The target is a FABP domain-containing protein from Cyclophyllidea, possibly a single domain of it.

Target sequence: MEKFLGIWKVESNEDFHKFLNHFGVPSPLARLVASFGSTTEFSRIDENTYEIAISSVKGKTQAAFKLGEEFNEKCSGDTLLKSKITIDNGVMKHFQYGGNDDITTTRTINGELMTVIYNVGDLTCSRIYKRCTK

Starting nanobody, numbered sequentially along the chain: QVKLEESGGGLVQAGGSLRLSCAASGRTFSDYQMGWFRQTPGKERELVAAINTDGSRTHYADSVKGRFTISRDNAKSTVYLQMNSLKPEDTAVYYCAALKSNSNKLYWGPGTQVTVSS

Predicted starting complex, target first:
Amino acid sequence: MEKFLGIWKVESNEDFHKFLNHFGVPSPLARLVASFGSTTEFSRIDENTYEIAISSVKGKTQAAFKLGEEFNEKCSGDTLLKSKITIDNGVMKHFQYGGNDDITTTRTINGELMTVIYNVGDLTCSRIYKRCTK
Amino acid sequence: QVKLEESGGGLVQAGGSLRLSCAASGRTFSDYQMGWFRQTPGKERELVAAINTDGSRTHYADSVKGRFTISRDNAKSTVYLQMNSLKPEDTAVYYCAALKSNSNKLYWGPGTQVTVSS
Repeated sequence: MEKFLGIWKVESNEDFHKFLNHFGVPSPLARLVASFGSTTEFSRIDENTYEIAISSVKGKTQAAFKLGEEFNEKCSGDTLLKSKITIDNGVMKHFQYGGNDDITTTRTINGELMTVIYNVGDLTCSRIYKRCTK
Repeated sequence: QVKLEESGGGLVQAGGSLRLSCAASGRTFSDYQMGWFRQTPGKERELVAAINTDGSRTHYADSVKGRFTISRDNAKSTVYLQMNSLKPEDTAVYYCAALKSNSNKLYWGPGTQVTVSS
């Protein structure tokens, strides 16, 4: 978890507008929203508890979690999903389920860059985040 | 609630420059993210450039990077697109679009034609 702590801002994306389309965002809006990206912050709350906070033009979300334990995660539209975050061999997997579509997000760090891969159904898309001091 | 009107389009020779303007009417222009889209017949609108509310973040399509510059003047309620080194493939109707934060509603201008001759 230590490598993931801090603030990450989107540097680039591949097909992220399609992820937004999958959840009902019309194409011109999806492309505009994807162009501004988002900020993801991982922080430590206590010895075994972390927080994920995501900020974008669509708003902010945050959730506390423990690695390997299910937690409730509020997503867009006030929908609550069951989530789990694990780290195995330096790869973070973020599972979100209990809705119509299960989402698997993979986060991998190489230096100051974090590659984030989104999988939902047959759709795969990605974003590259850069570590930020603020 | 916001009304947009583009200007500055026209006919220009390849390699030339144009500056598009999009005037917004409304008292809350500074609350809007802004974008420029373009469209050719038979194709969907393509995002060209985008700028956030205070101008601190911009985005460009790969096809226009290094040639186009988006900017805004919140005091004049106007967003601009400076287009340099124009190519025939830049020929399109250019649309201004506005999005208020936390909103799903996208406001559009009527568009302005840009034609780049070889």

All structures and binding effects described here are computed predictions, not laboratory measurements.

If we introduce N102D+N104I, the prediction is much looser binding. In the parent, the best design so far, CDR3 Asn102 hydrogen-bonds to the backbone of target Val57 and Gly59, and Asn104 to target Lys58. Both mutations remove a side-chain amide, but the variant has no reliable pose to show which matters.

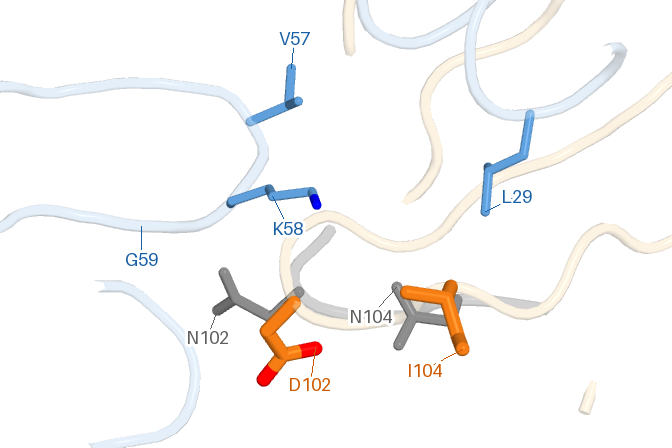
N102D+N104I beside target Val57, Lys58 and Gly59, with old side chains gray, new ones orange and target residues blue. Here and below, any dashes link polar atoms that lie close in one sampled model; the text counts only contacts that most of the models share.

G35R+N104D+L106I is predicted to strongly disfavor binding. The parent's Gly35 grazes target Leu32, Asn104 bonds to Lys58, and Leu106 rests on the helical Pro28 and Leu29. No dependable pose emerges, though I suspect a long, charged arginine fits poorly beside that target leucine.

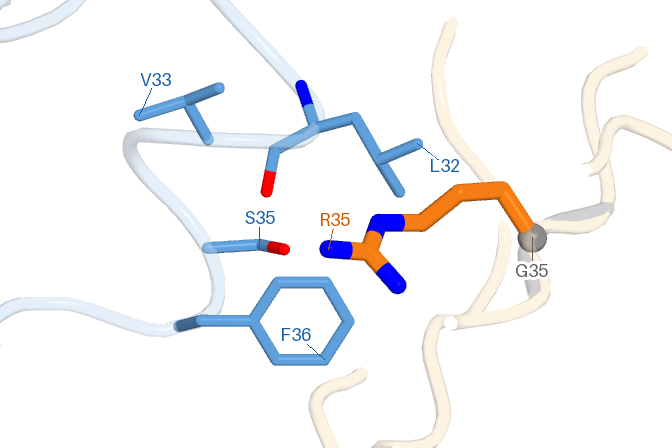
G35R laid onto the parent's pose, near target Leu32, Ser35 and Phe36.

Under Q33L+L99N, the modelled interface becomes stronger. In CDR1, Leu33 lies against target Phe36 and Val57 as the glutamine did, plausibly a better match for two hydrophobic side chains. In CDR3, Asn99 keeps target Leu29 but gives up Leu32. The pair wins despite losing Asn102's hydrogen bonds and the contact of framework Leu47 with target Arg31, and this variant becomes the parent.

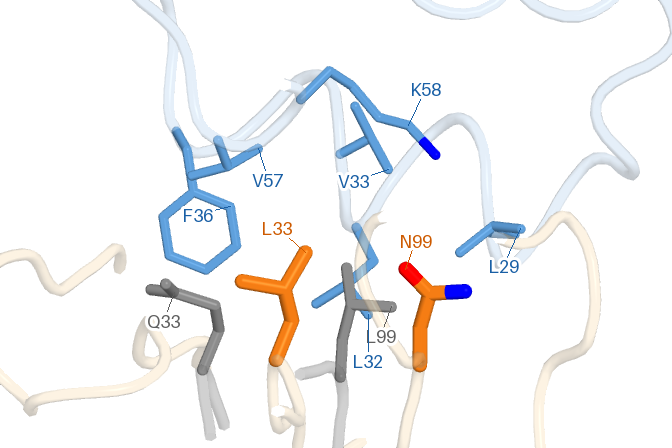
L99N and Q33L among target Leu29, Leu32, Phe36 and Val57.

Think of A50F+H59S as a large downgrade to predicted binding. In the parent's CDR2, Ala50 touches target Phe36 and His59 leans on target Ser35. The variant cannot be placed confidently; a phenyl ring may simply need more room than the alanine site offers.

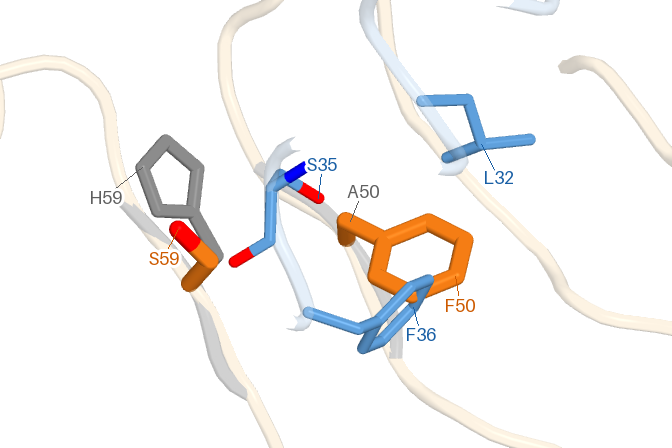
A50F+H59S laid onto the parent's pose, by target Leu32, Ser35 and Phe36.

Following D31E+A50T+N104W, the nanobody is expected to bind more strongly. Asn104, by now only skimming the target, gives way to an indole that packs against Val25, Leu29, Val33 and Lys58. Thr50 keeps target Phe36, adds Leu32 and hydrogen-bonds to Ser35, while binder position 31 has no steady contact either way. Nearby, binder Leu33 and Phe37 gain target Leu32, and Leu47 trades it for Arg31. Broader hydrophobic burial probably helps, and all three mutations carry forward.

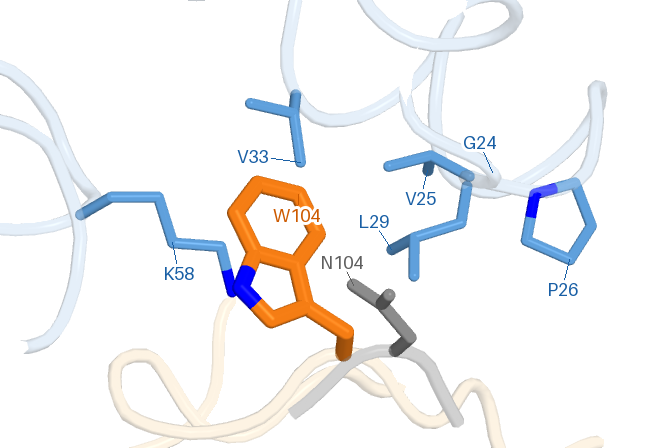
N104W among target Val25, Leu29, Val33 and Lys58.

With N52G+H59N+L106Y, what we see is much looser predicted binding. Gly52 all but loses the asparagine's contact with target Phe36, and Tyr106 shifts from target Pro28 to Pro26 while keeping Leu29. Asn59 adds a bond to the backbone of target Ser35, binder Arg57 reaches Phe36, and binder Ser101 switches its bond from Lys58 to Val57. The lost packing may outweigh these gains.

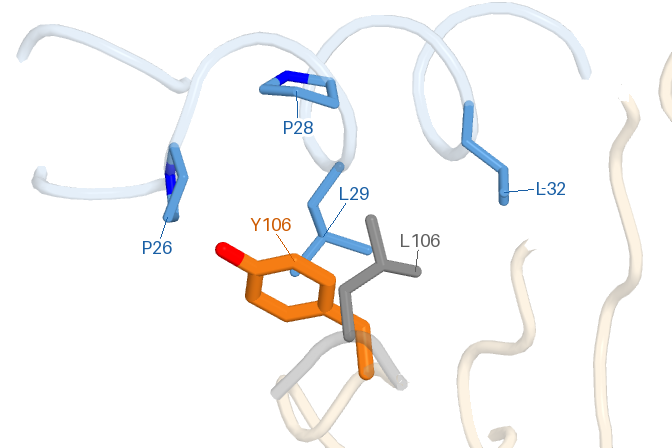
L106Y near target Pro26, Pro28 and Leu29.

R57Q+S101W favors binding in the prediction. Binder Arg57 only brushed the target, whereas Gln57 packs on Phe36 and hydrogen-bonds to the backbone of Gly37. Trp101 retains the serine's backbone bond to target Lys58 and adds packing against Lys58 and Gly59, a natural use of a flat ring. Either could account for the gain, and both pass into the new parent.

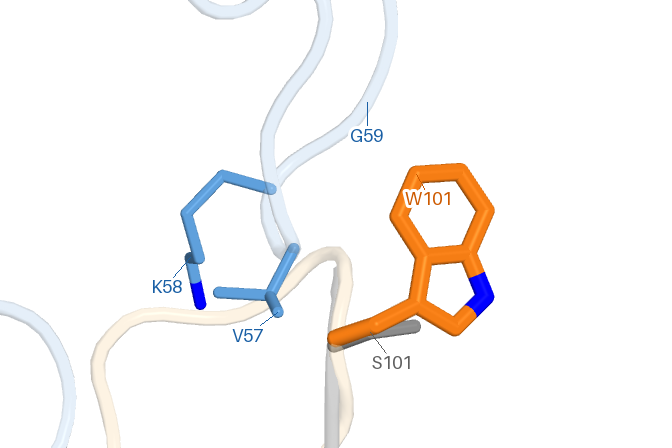
S101W beside target Val57, Lys58 and Gly59.

Under L33P+N99L+W101Y, the computed interface becomes far weaker, with no trustworthy pose. The parent's Leu33 spans target Leu32, Phe36 and Val57, its Asn99 now hydrogen-bonds to Lys58, and Trp101 covers that same lysine. Leucine cannot supply the asparagine's side-chain bond, and proline may distort CDR1, but the effects cannot be separated.

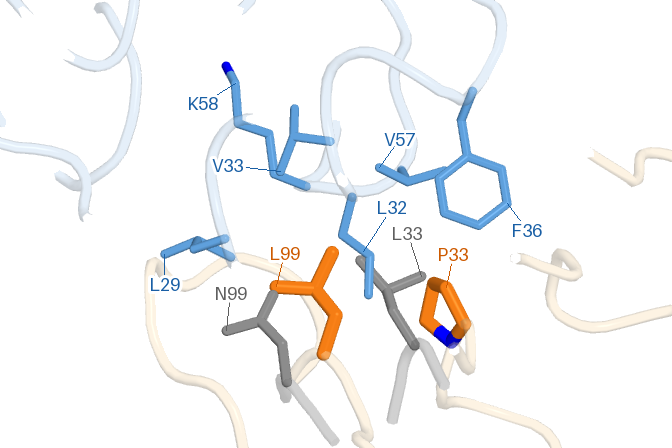
N99L and L33P near target Leu29, Leu32, Phe36 and Lys58.

Conservative as it looks, L33I+W104F is a major downgrade to predicted binding. Ile33 holds target Leu32 and Phe36 but misses Val57. Phe104 keeps only Val25 of the tryptophan's partners, and binder Phe37 loses target Leu32. Shape and reach seem to matter here beyond hydrophobicity alone.

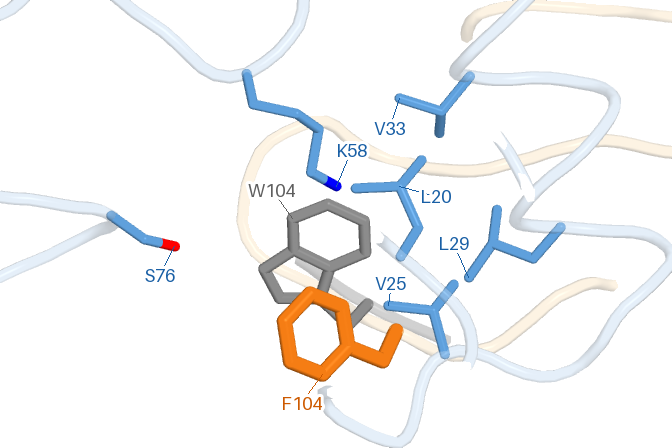
W104F with target Val25, Leu29, Val33 and Lys58.

Following K100R+W104Q, the nanobody is predicted to bind more weakly. Binder position 100 hardly meets target Lys58 with either side chain. Gln104 merely grazes target Val25 and Leu29, and binder Leu47 loses Arg31. The likely cost is leaving the hydrophobic patch uncovered by the indole.

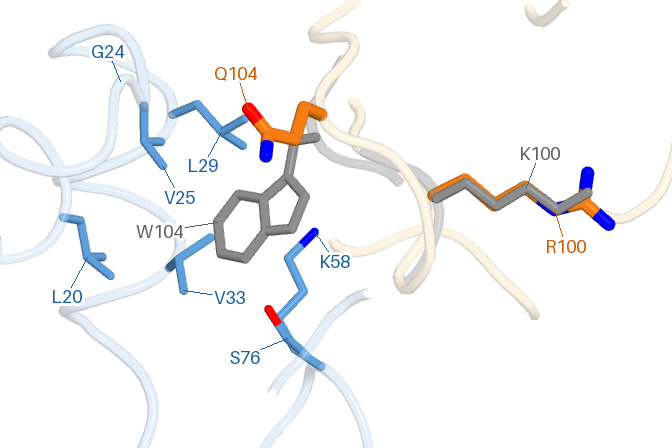
W104Q and K100R near target Val25, Leu29, Val33 and Lys58.

If we introduce L33P+W101Y+W104N, we can expect much looser binding. Pro33 keeps target Phe36 and Val57 but drops Leu32. Tyr101 still touches target Lys58, without the backbone bond or the Gly59 contact. Asn104 settles on target Val25 and Pro26 and bonds to the Gly24 backbone, apparently poor compensation for leaving Leu29, Val33 and Lys58.

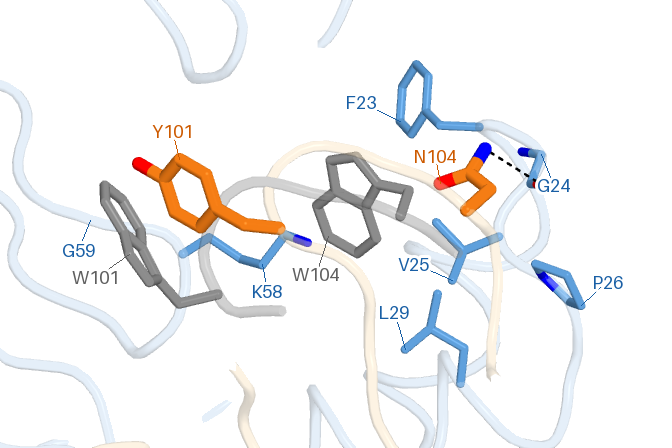
W104N and W101Y near target Gly24, Val25, Pro26 and Lys58.

M34N+W104F disfavors binding in the model. Binder position 34 stays at the fringe of target Leu32. Phe104 reaches target Val25 and Leu29 but not Val33 or Lys58, and binder Phe37 again loses Leu32. The smaller ring looks insufficient, although replacing a normally buried methionine could also unsettle the nanobody.

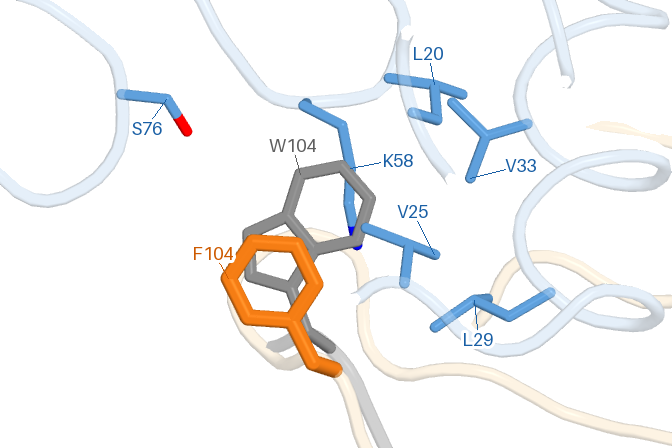
W104F beside target Val25, Leu29, Val33 and Lys58.

Under G35S+L106Y, the predicted interface becomes much weaker. Both mutations add bulk facing the target helix, where the parent's Gly35 skims Leu32 and Leu106 fits against Pro28 and Leu29. Crowding would be consistent with the earlier changes at these positions, but without a credible pose it remains a guess.

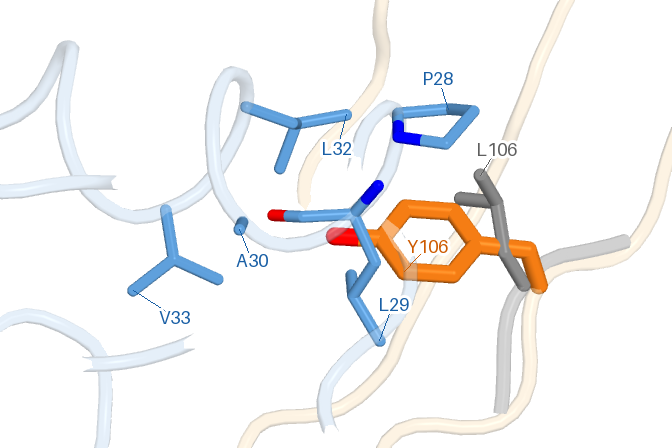
L106Y laid onto the parent's pose, by target Pro28, Leu29 and Leu32.

Think of T53S+N99G+W104N as a steep downgrade to modelled binding. Binder position 53 has no steady contact before or after. Gly99 forfeits the bond to target Lys58, and both it and Asn104 scarcely reach Leu29. Trp101 picks up target Ser76 but loses its backbone bond to Lys58, while framework Phe37 and Leu47 slip off Leu32 and Arg31. Stripping CDR3 appears to loosen the wider interface.

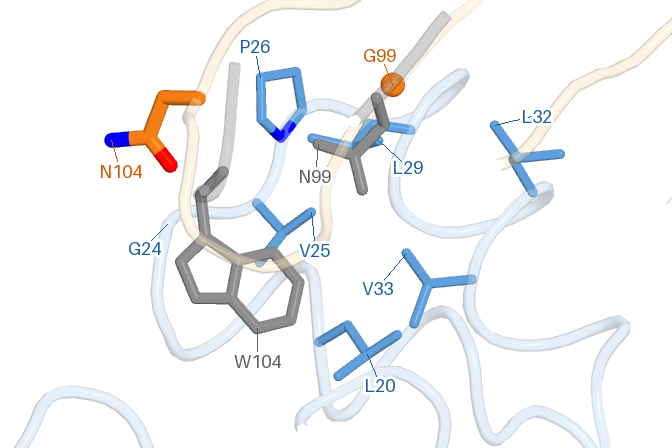
W104N and N99G near target Val25, Pro26, Leu29 and Leu32.

Following T50S+H59G, the nanobody is predicted to bind about as strongly as before. Ser50 preserves the hydrogen bond to target Ser35 and the Phe36 contact but loses Leu32, and binder Gly59 makes no steady contact. Binder Leu33 and Phe37 also lose Leu32, and Trp104 loses Val33, perhaps offset by Leu47 gaining Leu32 and Lys100 making a backbone bond to Lys58. The histidine seems dispensable here, but the parent stays.

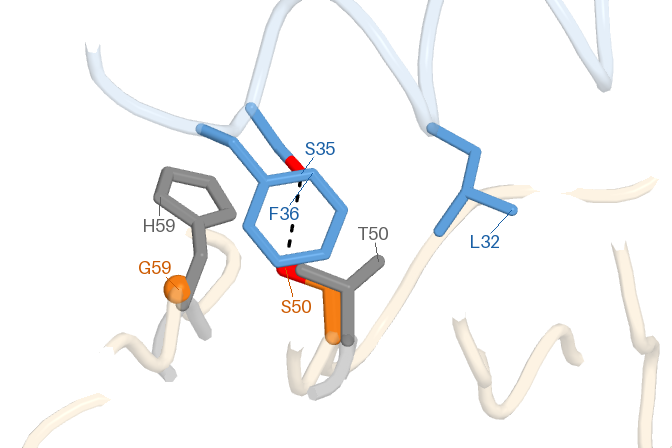
T50S+H59G beside target Leu32, Ser35 and Phe36.

With T50A+N99F+W104N, the prediction is far looser binding. The mutations remove the side chains that bond to target Ser35 and Lys58, along with the indole over Val25, Leu29 and Val33. No convincing pose remains, so I cannot tell whether the bulk of Phe99 adds to those losses.

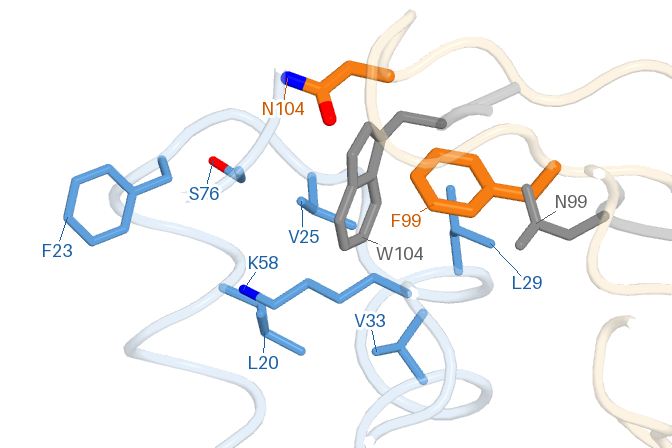
W104N and N99F near target Val25, Leu29, Val33 and Lys58.

N52Y+N99R+K105R is computed to strongly disfavor binding. In the parent, Asn52 packs on target Phe36, Asn99 bonds to Lys58, and Lys105 just brushes Leu29. Arg99 would bring a positive charge toward the target lysine, and Tyr52 might crowd Phe36, though the pose is too uncertain to confirm either.

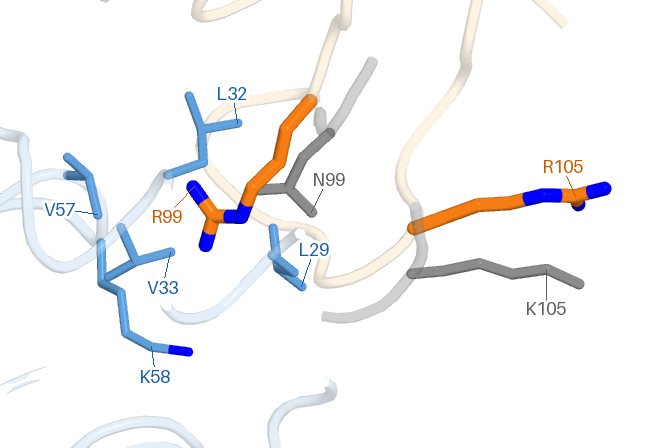
N99R and K105R near target Leu29, Leu32 and Lys58.

The best design overall is therefore the parent reached with R57Q+S101W, which carries D31E+Q33L+A50T+R57Q+L99N+S101W+N104W. Its interface is confidently modelled, and its predicted binding is far better than the starting nanobody's.

Final sequence: QVKLEESGGGLVQAGGSLRLSCAASGRTFSEYLMGWFRQTPGKERELVATINTDGSQTHYADSVKGRFTISRDNAKSTVYLQMNSLKPEDTAVYYCAANKWNSWKLYWGPGTQVTVSS

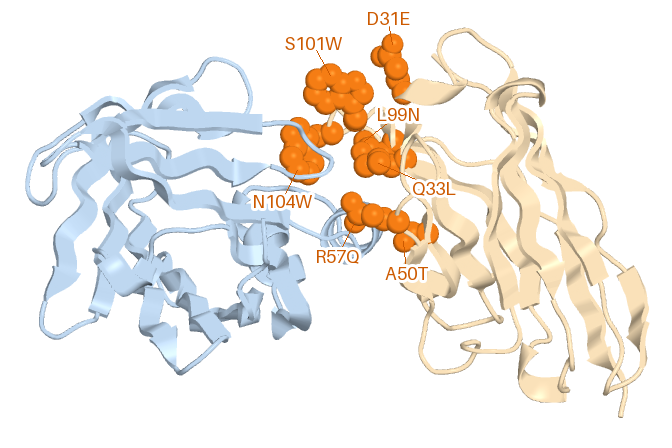
The final complex, with the target pale blue, the binder pale orange and the side chains that differ from the start as orange spheres.

The predictions favor a binder that covers the target's hydrophobic surface from Val25 through the helix to Phe36 while holding the loop at Lys58. Tryptophan at binder position 104 has the best support, spanning target Val25, Leu29, Val33 and Lys58; every variant that replaces it fares worse. Binder Leu33 bridges target Leu32, Phe36 and Val57, while Leu106 and framework Phe37, Leu47 and Trp108 line the helix.

Around that core, the favored side chains are a small hydroxyl at binder position 50 for target Ser35, and neutral amides at 52 and 57 by Phe36 and at 99 by Lys58. Trp101 lies over that lysine, which also makes backbone hydrogen bonds with binder residues 101 and 103.

The predictions argue against smaller residues at binder position 104, proline or isoleucine at 33, added bulk at 35, aromatics at 50 or 106, and replacing Asn52 or Asn99. These mutations always came with others, so each warning is an inference from the pattern.